The site on this bacterial ABM domain-containing protein poses a mixed chemical problem: charged side chains, mostly acidic, lie beside a hydrophobic patch and stretches of exposed backbone. A nanobody has to accommodate all three. All structures and binding outcomes here are predictions, with no experimental affinity data behind them.

Target sequence: MSIWVILKSQVKSEKYDDLMGFLEKNLPRVRSFPGCFGVSVQRSSDDRTMLFQERWLSRSHHESYLESISQNGVMEALAGFLEKPPEILYLEDVDI

Starting nanobody: EVQLVESGGGLVQAGGSLRLSCVASGITISRNQLAWYRQPPGNERDWVATILLSKTYYADSVKGRFTVSRDNAKNTLYLQMNSLEPEDTATYYCWDNDYDIWGQGTLVTVSS

The predicted pose of the binder on its target:
Amino acid sequence: MSIWVILKSQVKSEKYDDLMGFLEKNLPRVRSFPGCFGVSVQRSSDDRTMLFQERWLSRSHHESYLESISQNGVMEALAGFLEKPPEILYLEDVDI
Amino acid sequence: EVQLVESGGGLVQAGGSLRLSCVASGITISRNQLAWYRQPPGNERDWVATILLSKTYYADSVKGRFTVSRDNAKNTLYLQMNSLEPEDTATYYCWDNDYDIWGQGTLVTVSS
């Protein structure tokens, strides 16, 4: 059963526009990674919170993506825009 | 029951070192995102350090002085704190992101 992966990030003061430029270059990479079904991005009105709503085949596929970006420097670059690493939730649909 | 229990806090002189432990029970933490936070007296809880997969991340104020690590055999998260400063005085909490649970905290007091 595919899952939701929700990432909640706190964006450093004055880094929102730079982060947007970074994401424009890098979101195609996550969207094309094996097991990724999609990524949508939302922001709070003050630009301090950014939410990534992602659909993945499994938690293991997402963990493989995280490992890939930890090896190629993308995760380190992303961390430079954030106050701390994102909070990550692995969620299943509720049939109601 | 799932618990995180911190220990190792205490009174230490500026420039000293201290090692905090966070023992998990009822869950296995071997691949979870784990973090240390601290709450200085009268202030909000601040992020200190995170271990995610094979990588560690640190707040700027502690880089080069603090080291987070995990011992899977003991189901324990550690924070090694070196070159302590009075500004490091706080209650230190461990947090497991995957289960969204916190420990009770351990007090660290750094005297000048």

Residues are numbered sequentially along each chain, not by an antibody scheme. Each variant is made from the parent, the best design so far, and compared with it. Substitutions are always in the nanobody.

## Variant 1: position 54

Does Ser54→Arg weaken binding?

Result: No, predicted binding looks unaffected. In CDR2, serine only grazes target Glu67 and Ser70, while arginine forms a salt bridge with Glu67. An exposed ion pair may gain little over contact with water. The parent stays.

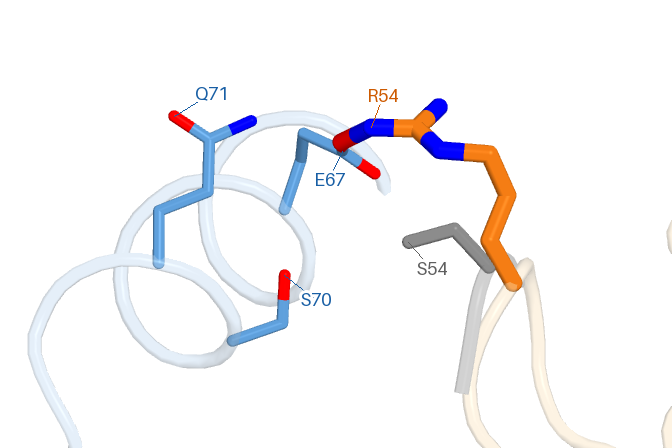
Ser54→Arg near target Glu67 and Ser70, with the old side chain gray, the new one orange and target residues blue. Each close-up shows one of several predicted models, with close polar atoms joined by dashes; the text goes by what most predictions agree on, which may be fewer bonds.

## Variant 2: position 31

Would Arg31→Tyr help or hurt the interaction with the target?

Result: Hurt, badly, in the prediction. The CDR1 arginine forms a salt bridge with target Glu63, which neutral tyrosine cannot do, and no reliable pose emerges. This charge pair probably helps anchor the nanobody, and the arginine stays.

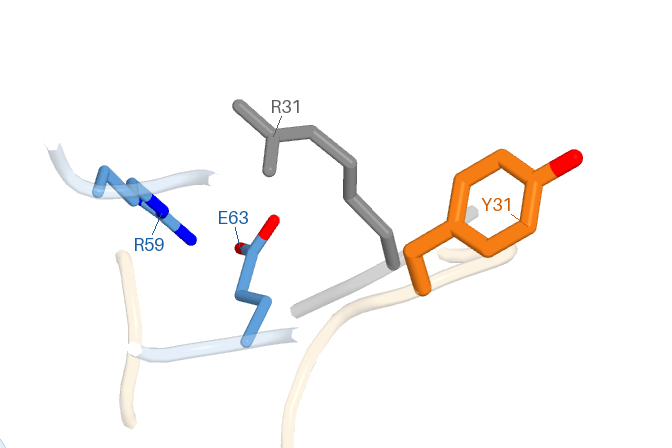
Arg31→Tyr beside target Arg59 and Glu63.

## Variant 3: positions 53, 55 and 57

Should Leu53→Lys, Lys55→His and Tyr57→Met go into the affinity-maturation round?

Result: No; together they are predicted to undermine binding severely. In the parent's CDR2, Leu53 rests against target Leu66, Lys55 hydrogen-bonds to the backbone of target Ser70, and Tyr57 covers the target's Met75, Ala79 and Pro85. The variant cannot be placed with confidence, perhaps because it puts a charge against leucine and removes a ring from the hydrophobic patch.

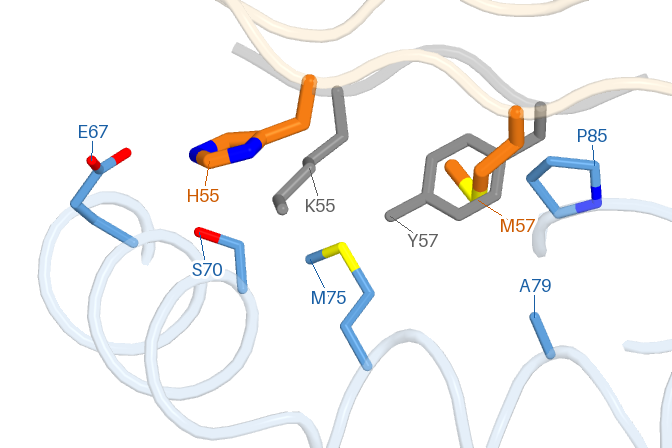
Tyr57→Met and Lys55→His near target Ser70, Met75, Ala79 and Pro85.

## Variant 4: position 55

Does Lys55→Thr weaken binding?

Result: No, modelled binding is about the same. Threonine trades the hydrogen bond to target Ser70 for contact with target Met75, and framework Trp47 loses touch with target Glu83. The hydrogen bond appears dispensable, but the parent stays.

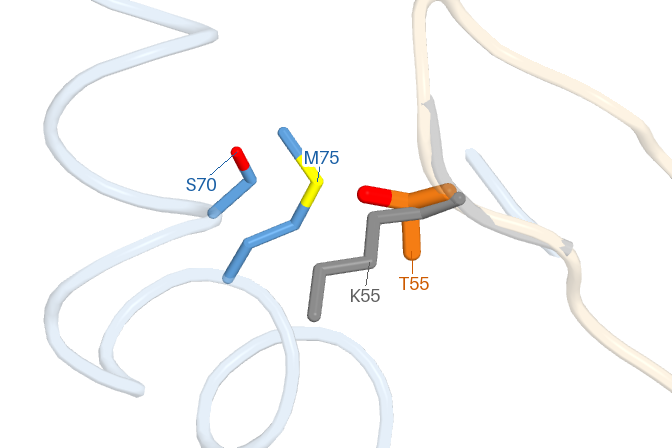
Lys55→Thr beside target Ser70 and Met75.

## Variant 5: positions 52, 53 and 57

Would Leu52→Trp, Leu53→Ser and Tyr57→Leu help or hurt?

Result: Hurt, by a wide predicted margin. Bulky tryptophan replaces a leucine that just reaches target Leu66 and Met75, while two neighbouring hydrophobic contacts get smaller side chains. CDR2 may no longer fit; its placement is uncertain, and the set is dropped.

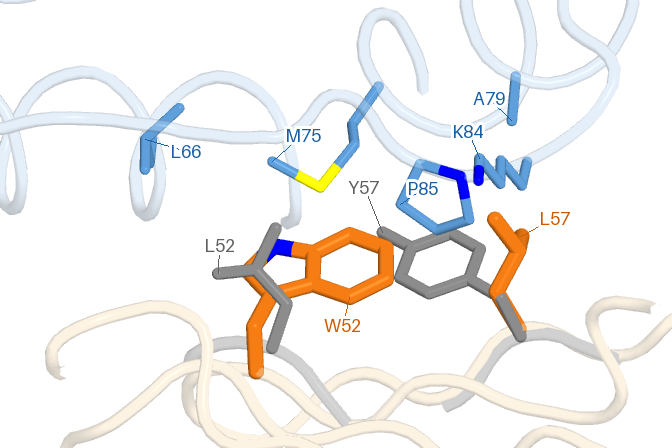
Tyr57→Leu and Leu52→Trp, laid onto the parent's pose, near target Leu66, Met75 and Pro85.

## Variant 6: positions 31, 95 and 97

Should Arg31→Pro, Trp95→Tyr and Asn97→Trp go forward?

Result: No; they lower predicted binding. Proline loses the salt bridge to target Glu63, and the nanobody adopts a different pose. In CDR3, position 95 moves from target Glu87 to Lys84 and Pro85, and position 97 swaps a hydrogen bond to the backbone of target Ile88 for contact with Glu87. The new packing seems a poor exchange for two polar links.

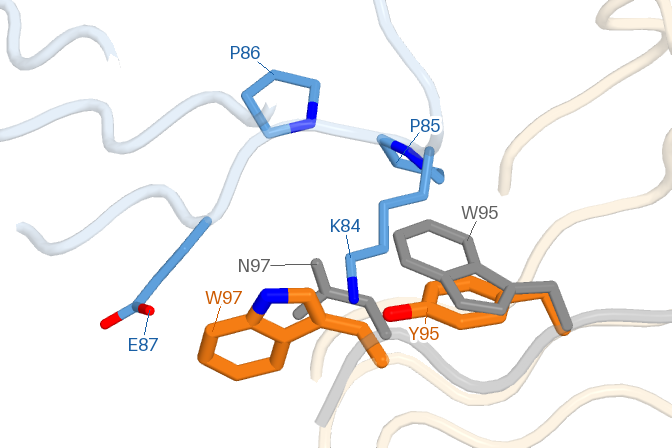
Asn97→Trp and Trp95→Tyr near target Lys84, Pro85 and Glu87, with the parent laid onto the new pose.

## Variant 7: positions 31, 50 and 55

Do Arg31→Tyr, Thr50→Phe and Lys55→Tyr weaken binding?

Result: Yes, sharply, according to the prediction. Phenylalanine might crowd target Pro85, where Thr50 sits, but there is no trustworthy pose to show it. Arg31→Tyr alone does comparable damage, so little can be said of the other two. None is kept.

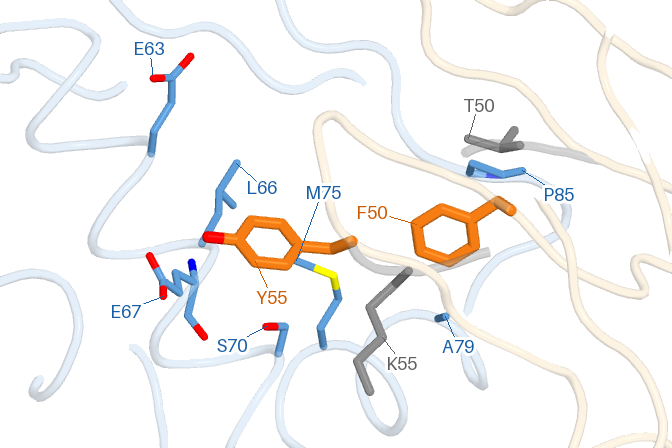
Lys55→Tyr and Thr50→Phe near target Ser70, Met75 and Pro85.

## Variant 8: positions 33, 53 and 57

Would Gln33→Phe, Leu53→Phe and Tyr57→Ile help or hurt?

Result: Hurt; computed binding falls steeply. Gln33 in CDR1 hydrogen-bonds to the backbone of target Pro86, which a phenylalanine side chain cannot do. Both CDR2 contacts also change shape, and without a dependable pose the causes cannot be separated. The parent stays.

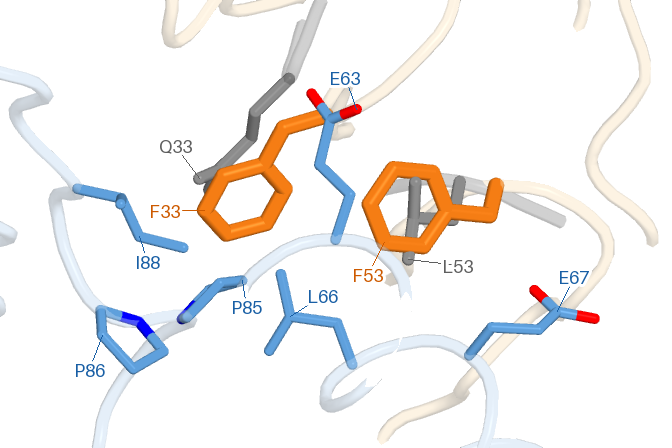
Gln33→Phe and Leu53→Phe near target Leu66, Pro86 and Ile88.

## Variant 9: positions 53, 54 and 98

Should Leu53→Ile, Ser54→Arg and Asp98→Glu go into affinity maturation?

Result: Optional; predicted binding seems unaffected. Isoleucine keeps target Leu66 and adds Glu67, which Arg54 again pairs with. In CDR3, glutamate preserves aspartate's salt bridge to target Arg59. The existing chemistry largely survives, and the parent is retained.

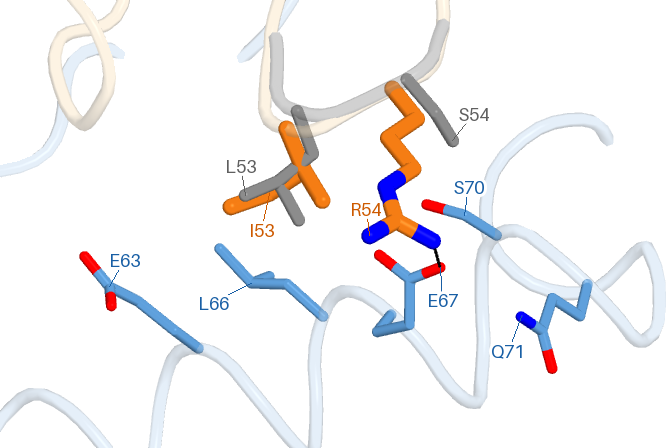
Leu53→Ile and Ser54→Arg near target Leu66, Glu67 and Ser70.

## Variant 10: positions 53, 57 and 95

Do Leu53→Phe, Tyr57→Gln and Trp95→Tyr weaken binding?

Result: Yes, the expected loss is large. No convincing pose remains. Polar glutamine looks ill suited to the target's Met75, Ala79 and Pro85, though the changes facing target Leu66 and Glu87 may contribute. The set is dropped.

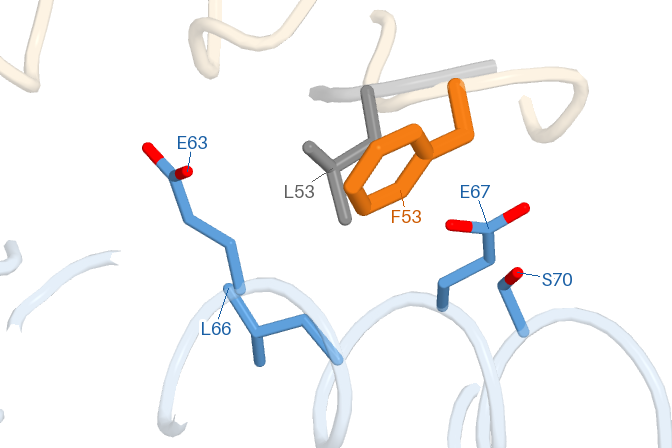
Leu53→Phe near target Glu63, Leu66 and Glu67.

## Variant 11: positions 33, 54 and 57

Would Gln33→Leu, Ser54→Asp and Tyr57→His help or hurt?

Result: Hurt, heavily, as modelled. Leucine cannot make glutamine's hydrogen bond, aspartate brings negative charge near target Glu67, and histidine offers the hydrophobic patch a smaller, more polar ring. Any of these could explain the unresolved pose, and none is kept.

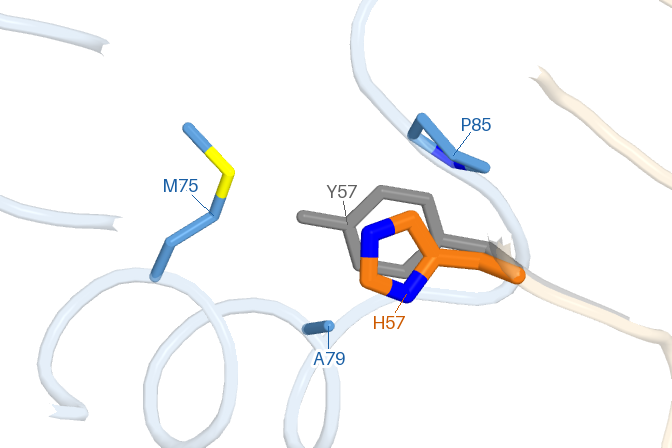
Tyr57→His, laid onto the parent's pose, beside target Met75, Ala79 and Pro85.

## Variant 12: position 55

Should Lys55→Tyr go forward?

Result: Optional; computed binding hardly moves. Like threonine, tyrosine leaves target Ser70 for Met75. Nanobody Leu52 settles against target Leu66, while Trp47 loses target Glu83. Position 55 appears tolerant of both size and charge, and the parent stays.

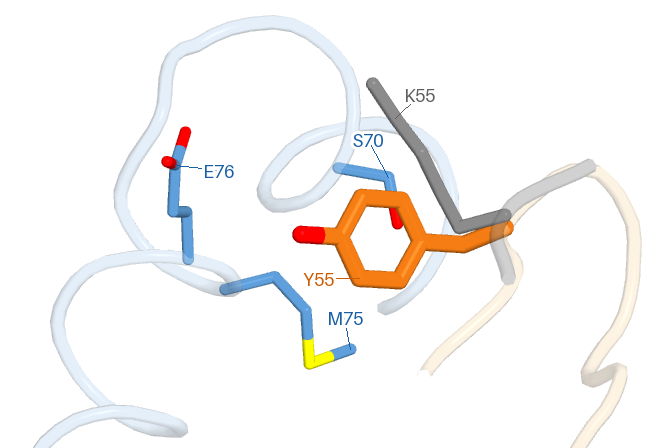
Lys55→Tyr near target Ser70, Met75 and Glu76.

## Variant 13: positions 52, 57 and 98

Do Leu52→Gln, Tyr57→Leu and Asp98→Glu weaken binding?

Result: Yes, greatly, in the prediction, and they are dropped. The nanobody finds no well-defined position. Glu98 is tolerated in variant 9, so suspicion falls on the polar group near target Leu66 and the missing ring over target Pro85.

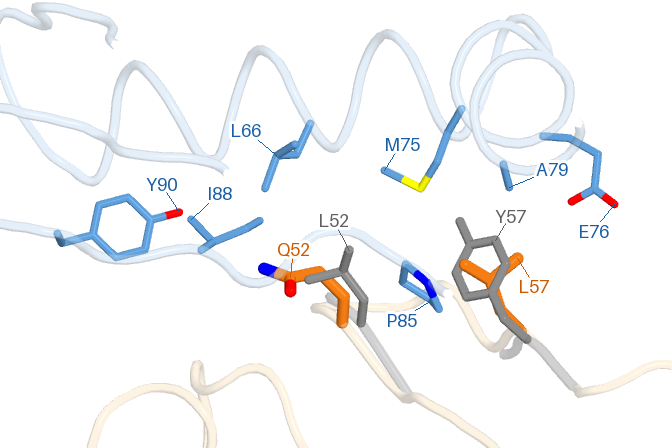
Tyr57→Leu and Leu52→Gln near target Leu66, Met75, Ala79 and Pro85.

## Variant 14: positions 31, 57 and 97

Would Arg31→Tyr, Tyr57→Lys and Asn97→Asp help or hurt?

Result: Hurt; predicted binding is far weaker, and the pose is unreliable. Besides repeating the damaging tyrosine substitution, the variant puts charges at the hydrophobic patch and beside the backbone of target Ile88. Their separate costs are unknown, and the parent stays.

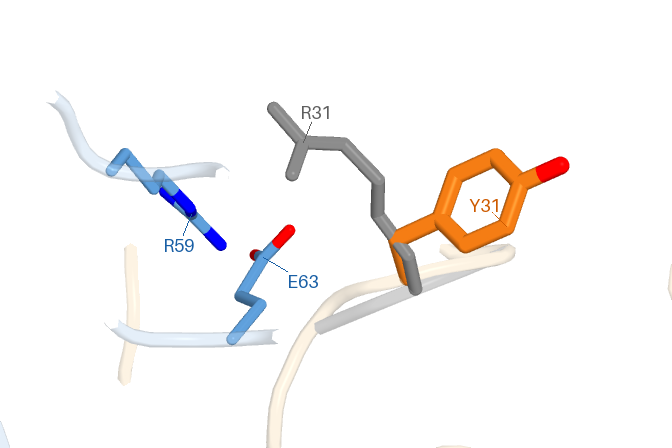
Arg31→Tyr, laid onto the parent's pose, beside target Arg59 and Glu63.

## Variant 15: position 32

Should Asn32→Lys go into affinity maturation?

Result: Yes; it is predicted to boost binding, and this variant becomes the parent. Asparagine brushes target Arg59, whereas lysine makes no lasting contact. Its CDR1 neighbour Arg31 gains a salt bridge with target Glu67, so the benefit may be indirect, through the loop's positioning.

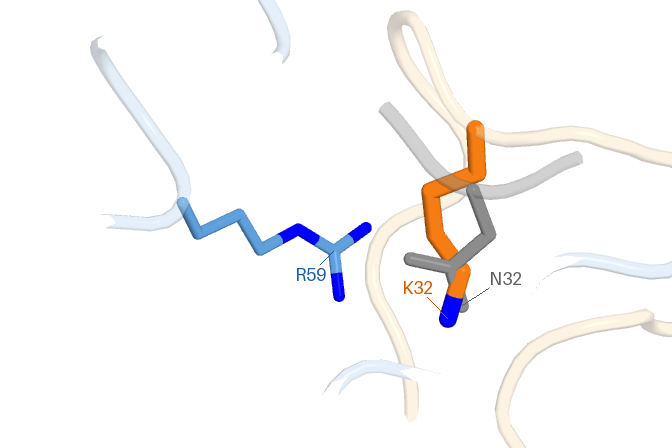
Asn32→Lys near target Arg59.

## Variant 16: positions 55, 57 and 98

Do Lys55→Met, Tyr57→Phe and Asp98→Glu weaken binding?

Result: No, they strengthen predicted binding and are all carried forward. Methionine gives up the hydrogen bond but lies against both Ser70 and Met75 of the target. Phenylalanine keeps tyrosine's three hydrophobic partners, while Glu98 only skims target Arg59.

Elsewhere, Arg31 pairs with target Glu63 as well as Glu67, Gln33 gains a hydrogen bond to the backbone of target Ile88, and Leu53 loses target Glu67. A more hydrophobic CDR2 plausibly suits the patch, but no single substitution can take the credit.

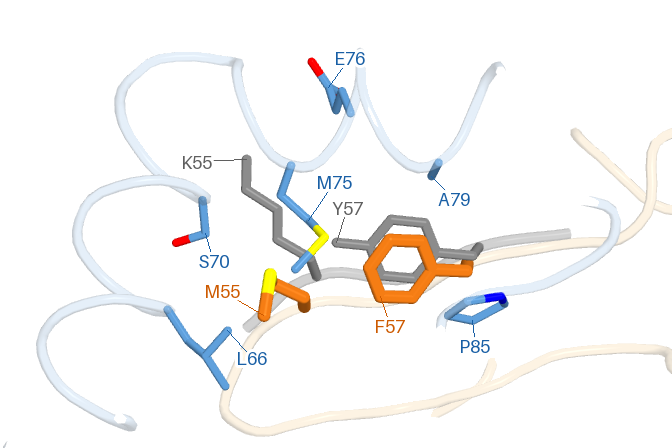
Tyr57→Phe and Lys55→Met near target Ser70, Met75, Ala79 and Pro85.

## Variant 17: positions 31, 53 and 57

Would Arg31→Gln, Leu53→Phe and Phe57→Ile help or hurt?

Result: Hurt, in the model, so the parent stays. Glutamine forfeits both of arginine's salt bridges, isoleucine no longer reaches target Met75, and Gln33 loses its bond to target Ile88. Nanobody Lys32 also approaches the like-charged target Arg59. Phe53 adds contact with target Glu67 and Glu98 pairs with target Arg59, but apparently these do not compensate.

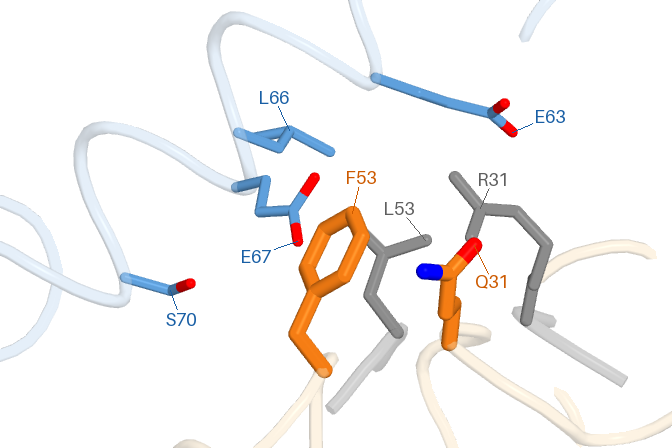
Leu53→Phe and Arg31→Gln near target Glu63, Leu66 and Glu67.

## Variant 18: positions 53, 55 and 57

Should Leu53→Glu, Met55→Leu and Phe57→Met go forward?

Result: No; they undermine predicted binding badly. The pose changes, with Glu53 leaving the target's Glu63 and Leu66 to pair with its Arg59. Leu55 shifts to target Leu66 and Glu67, and Met57 abandons target Ala79 and Pro85 for Leu66 and Ser70, keeping Met75. One new salt bridge seems unable to repay the displaced hydrophobic packing.

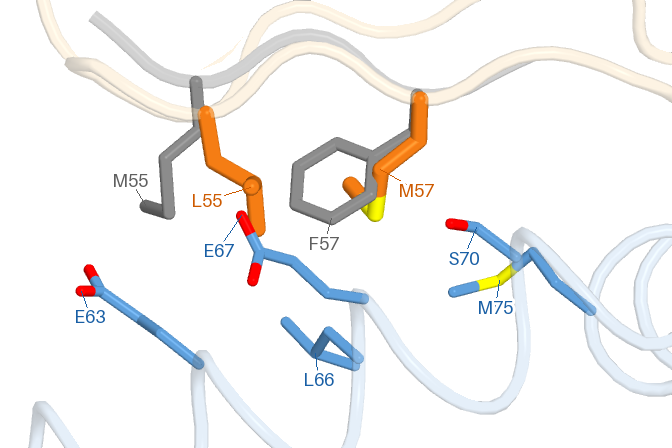
Phe57→Met and Met55→Leu near target Leu66, Ser70 and Met75, with the parent laid onto the new pose.

## Variant 19: positions 32, 95 and 99

Do Lys32→His, Trp95→Arg and Tyr99→Phe weaken binding?

Result: No, modelled binding strengthens, and all three are kept. Tryptophan merely leans on target Glu87, whereas arginine forms a salt bridge with it, despite the nearby positive charge of target Lys84. His32 lightly touches target Arg59, and position 99 has no consistent contact before or after.

Arg31 loses target Glu67 but gains a backbone hydrogen bond with target Arg59, bringing like charges close. Leu52 gains target Leu66, while Gln33 and Asn97 lose their hydrogen bonds to target Ile88. The new ion pair is a plausible source of the gain, though it is not tested alone.

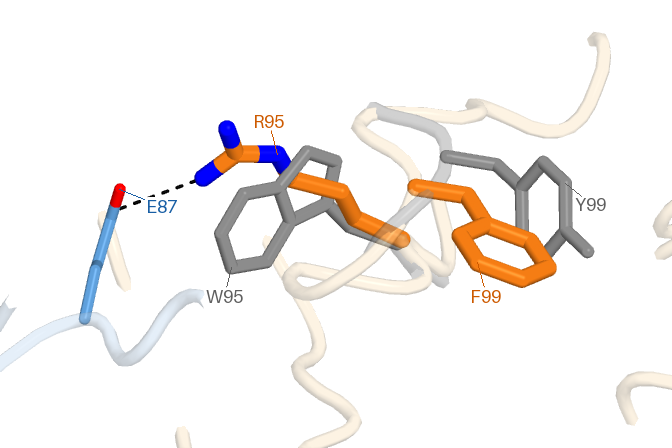
Trp95→Arg and Tyr99→Phe, shown with target Glu87.

## What the target wants

Variant 19 is the best design overall, with a confidently modelled interface and far better predicted binding than the start. It carries His32, Met55, Phe57, Arg95, Glu98 and Phe99.

Final nanobody: EVQLVESGGGLVQAGGSLRLSCVASGITISRHQLAWYRQPPGNERDWVATILLSMTFYADSVKGRFTVSRDNAKNTLYLQMNSLEPEDTATYYCRDNEFDIWGQGTLVTVSS

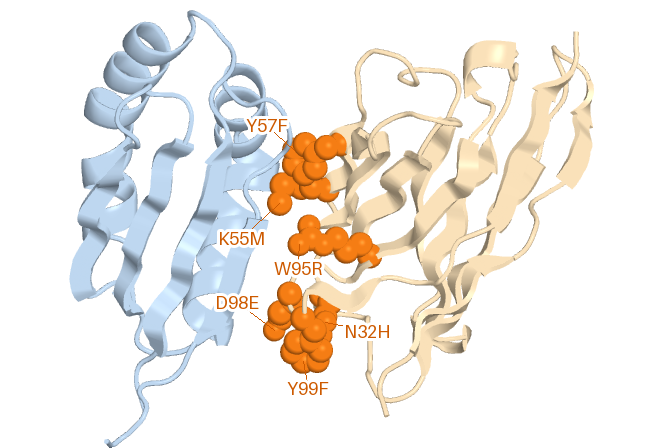
The final complex, with the target pale blue, the nanobody pale orange and side chains that differ from the start as orange spheres.

The predictions favor a hydrophobic centre with matched charges around it. In CDR2, Phe57 covers the target's Met75, Ala79 and Pro85, Leu52 and Leu53 meet its Leu66, and the more tolerant position 55 accommodates methionine against its Ser70 and Met75. Nanobody Trp47 and Thr50 also contact target Pro85.

Around this centre, the favored design sets Arg31 against target Glu63, Arg95 against target Glu87, and an acidic residue at 98 against target Arg59. Gln33 hydrogen-bonds to the backbone of target Pro86, and framework Tyr37 to target Lys84; the latter position is never varied.

The clearest thing to avoid is replacing Arg31. Variants with anything but tyrosine or phenylalanine at 57, a polar side chain at 52 or 53, or a hydrophobic one at 33 also fare poorly, though always alongside other substitutions. An extra salt bridge is no guarantee either: the one from position 54 brings no predicted gain.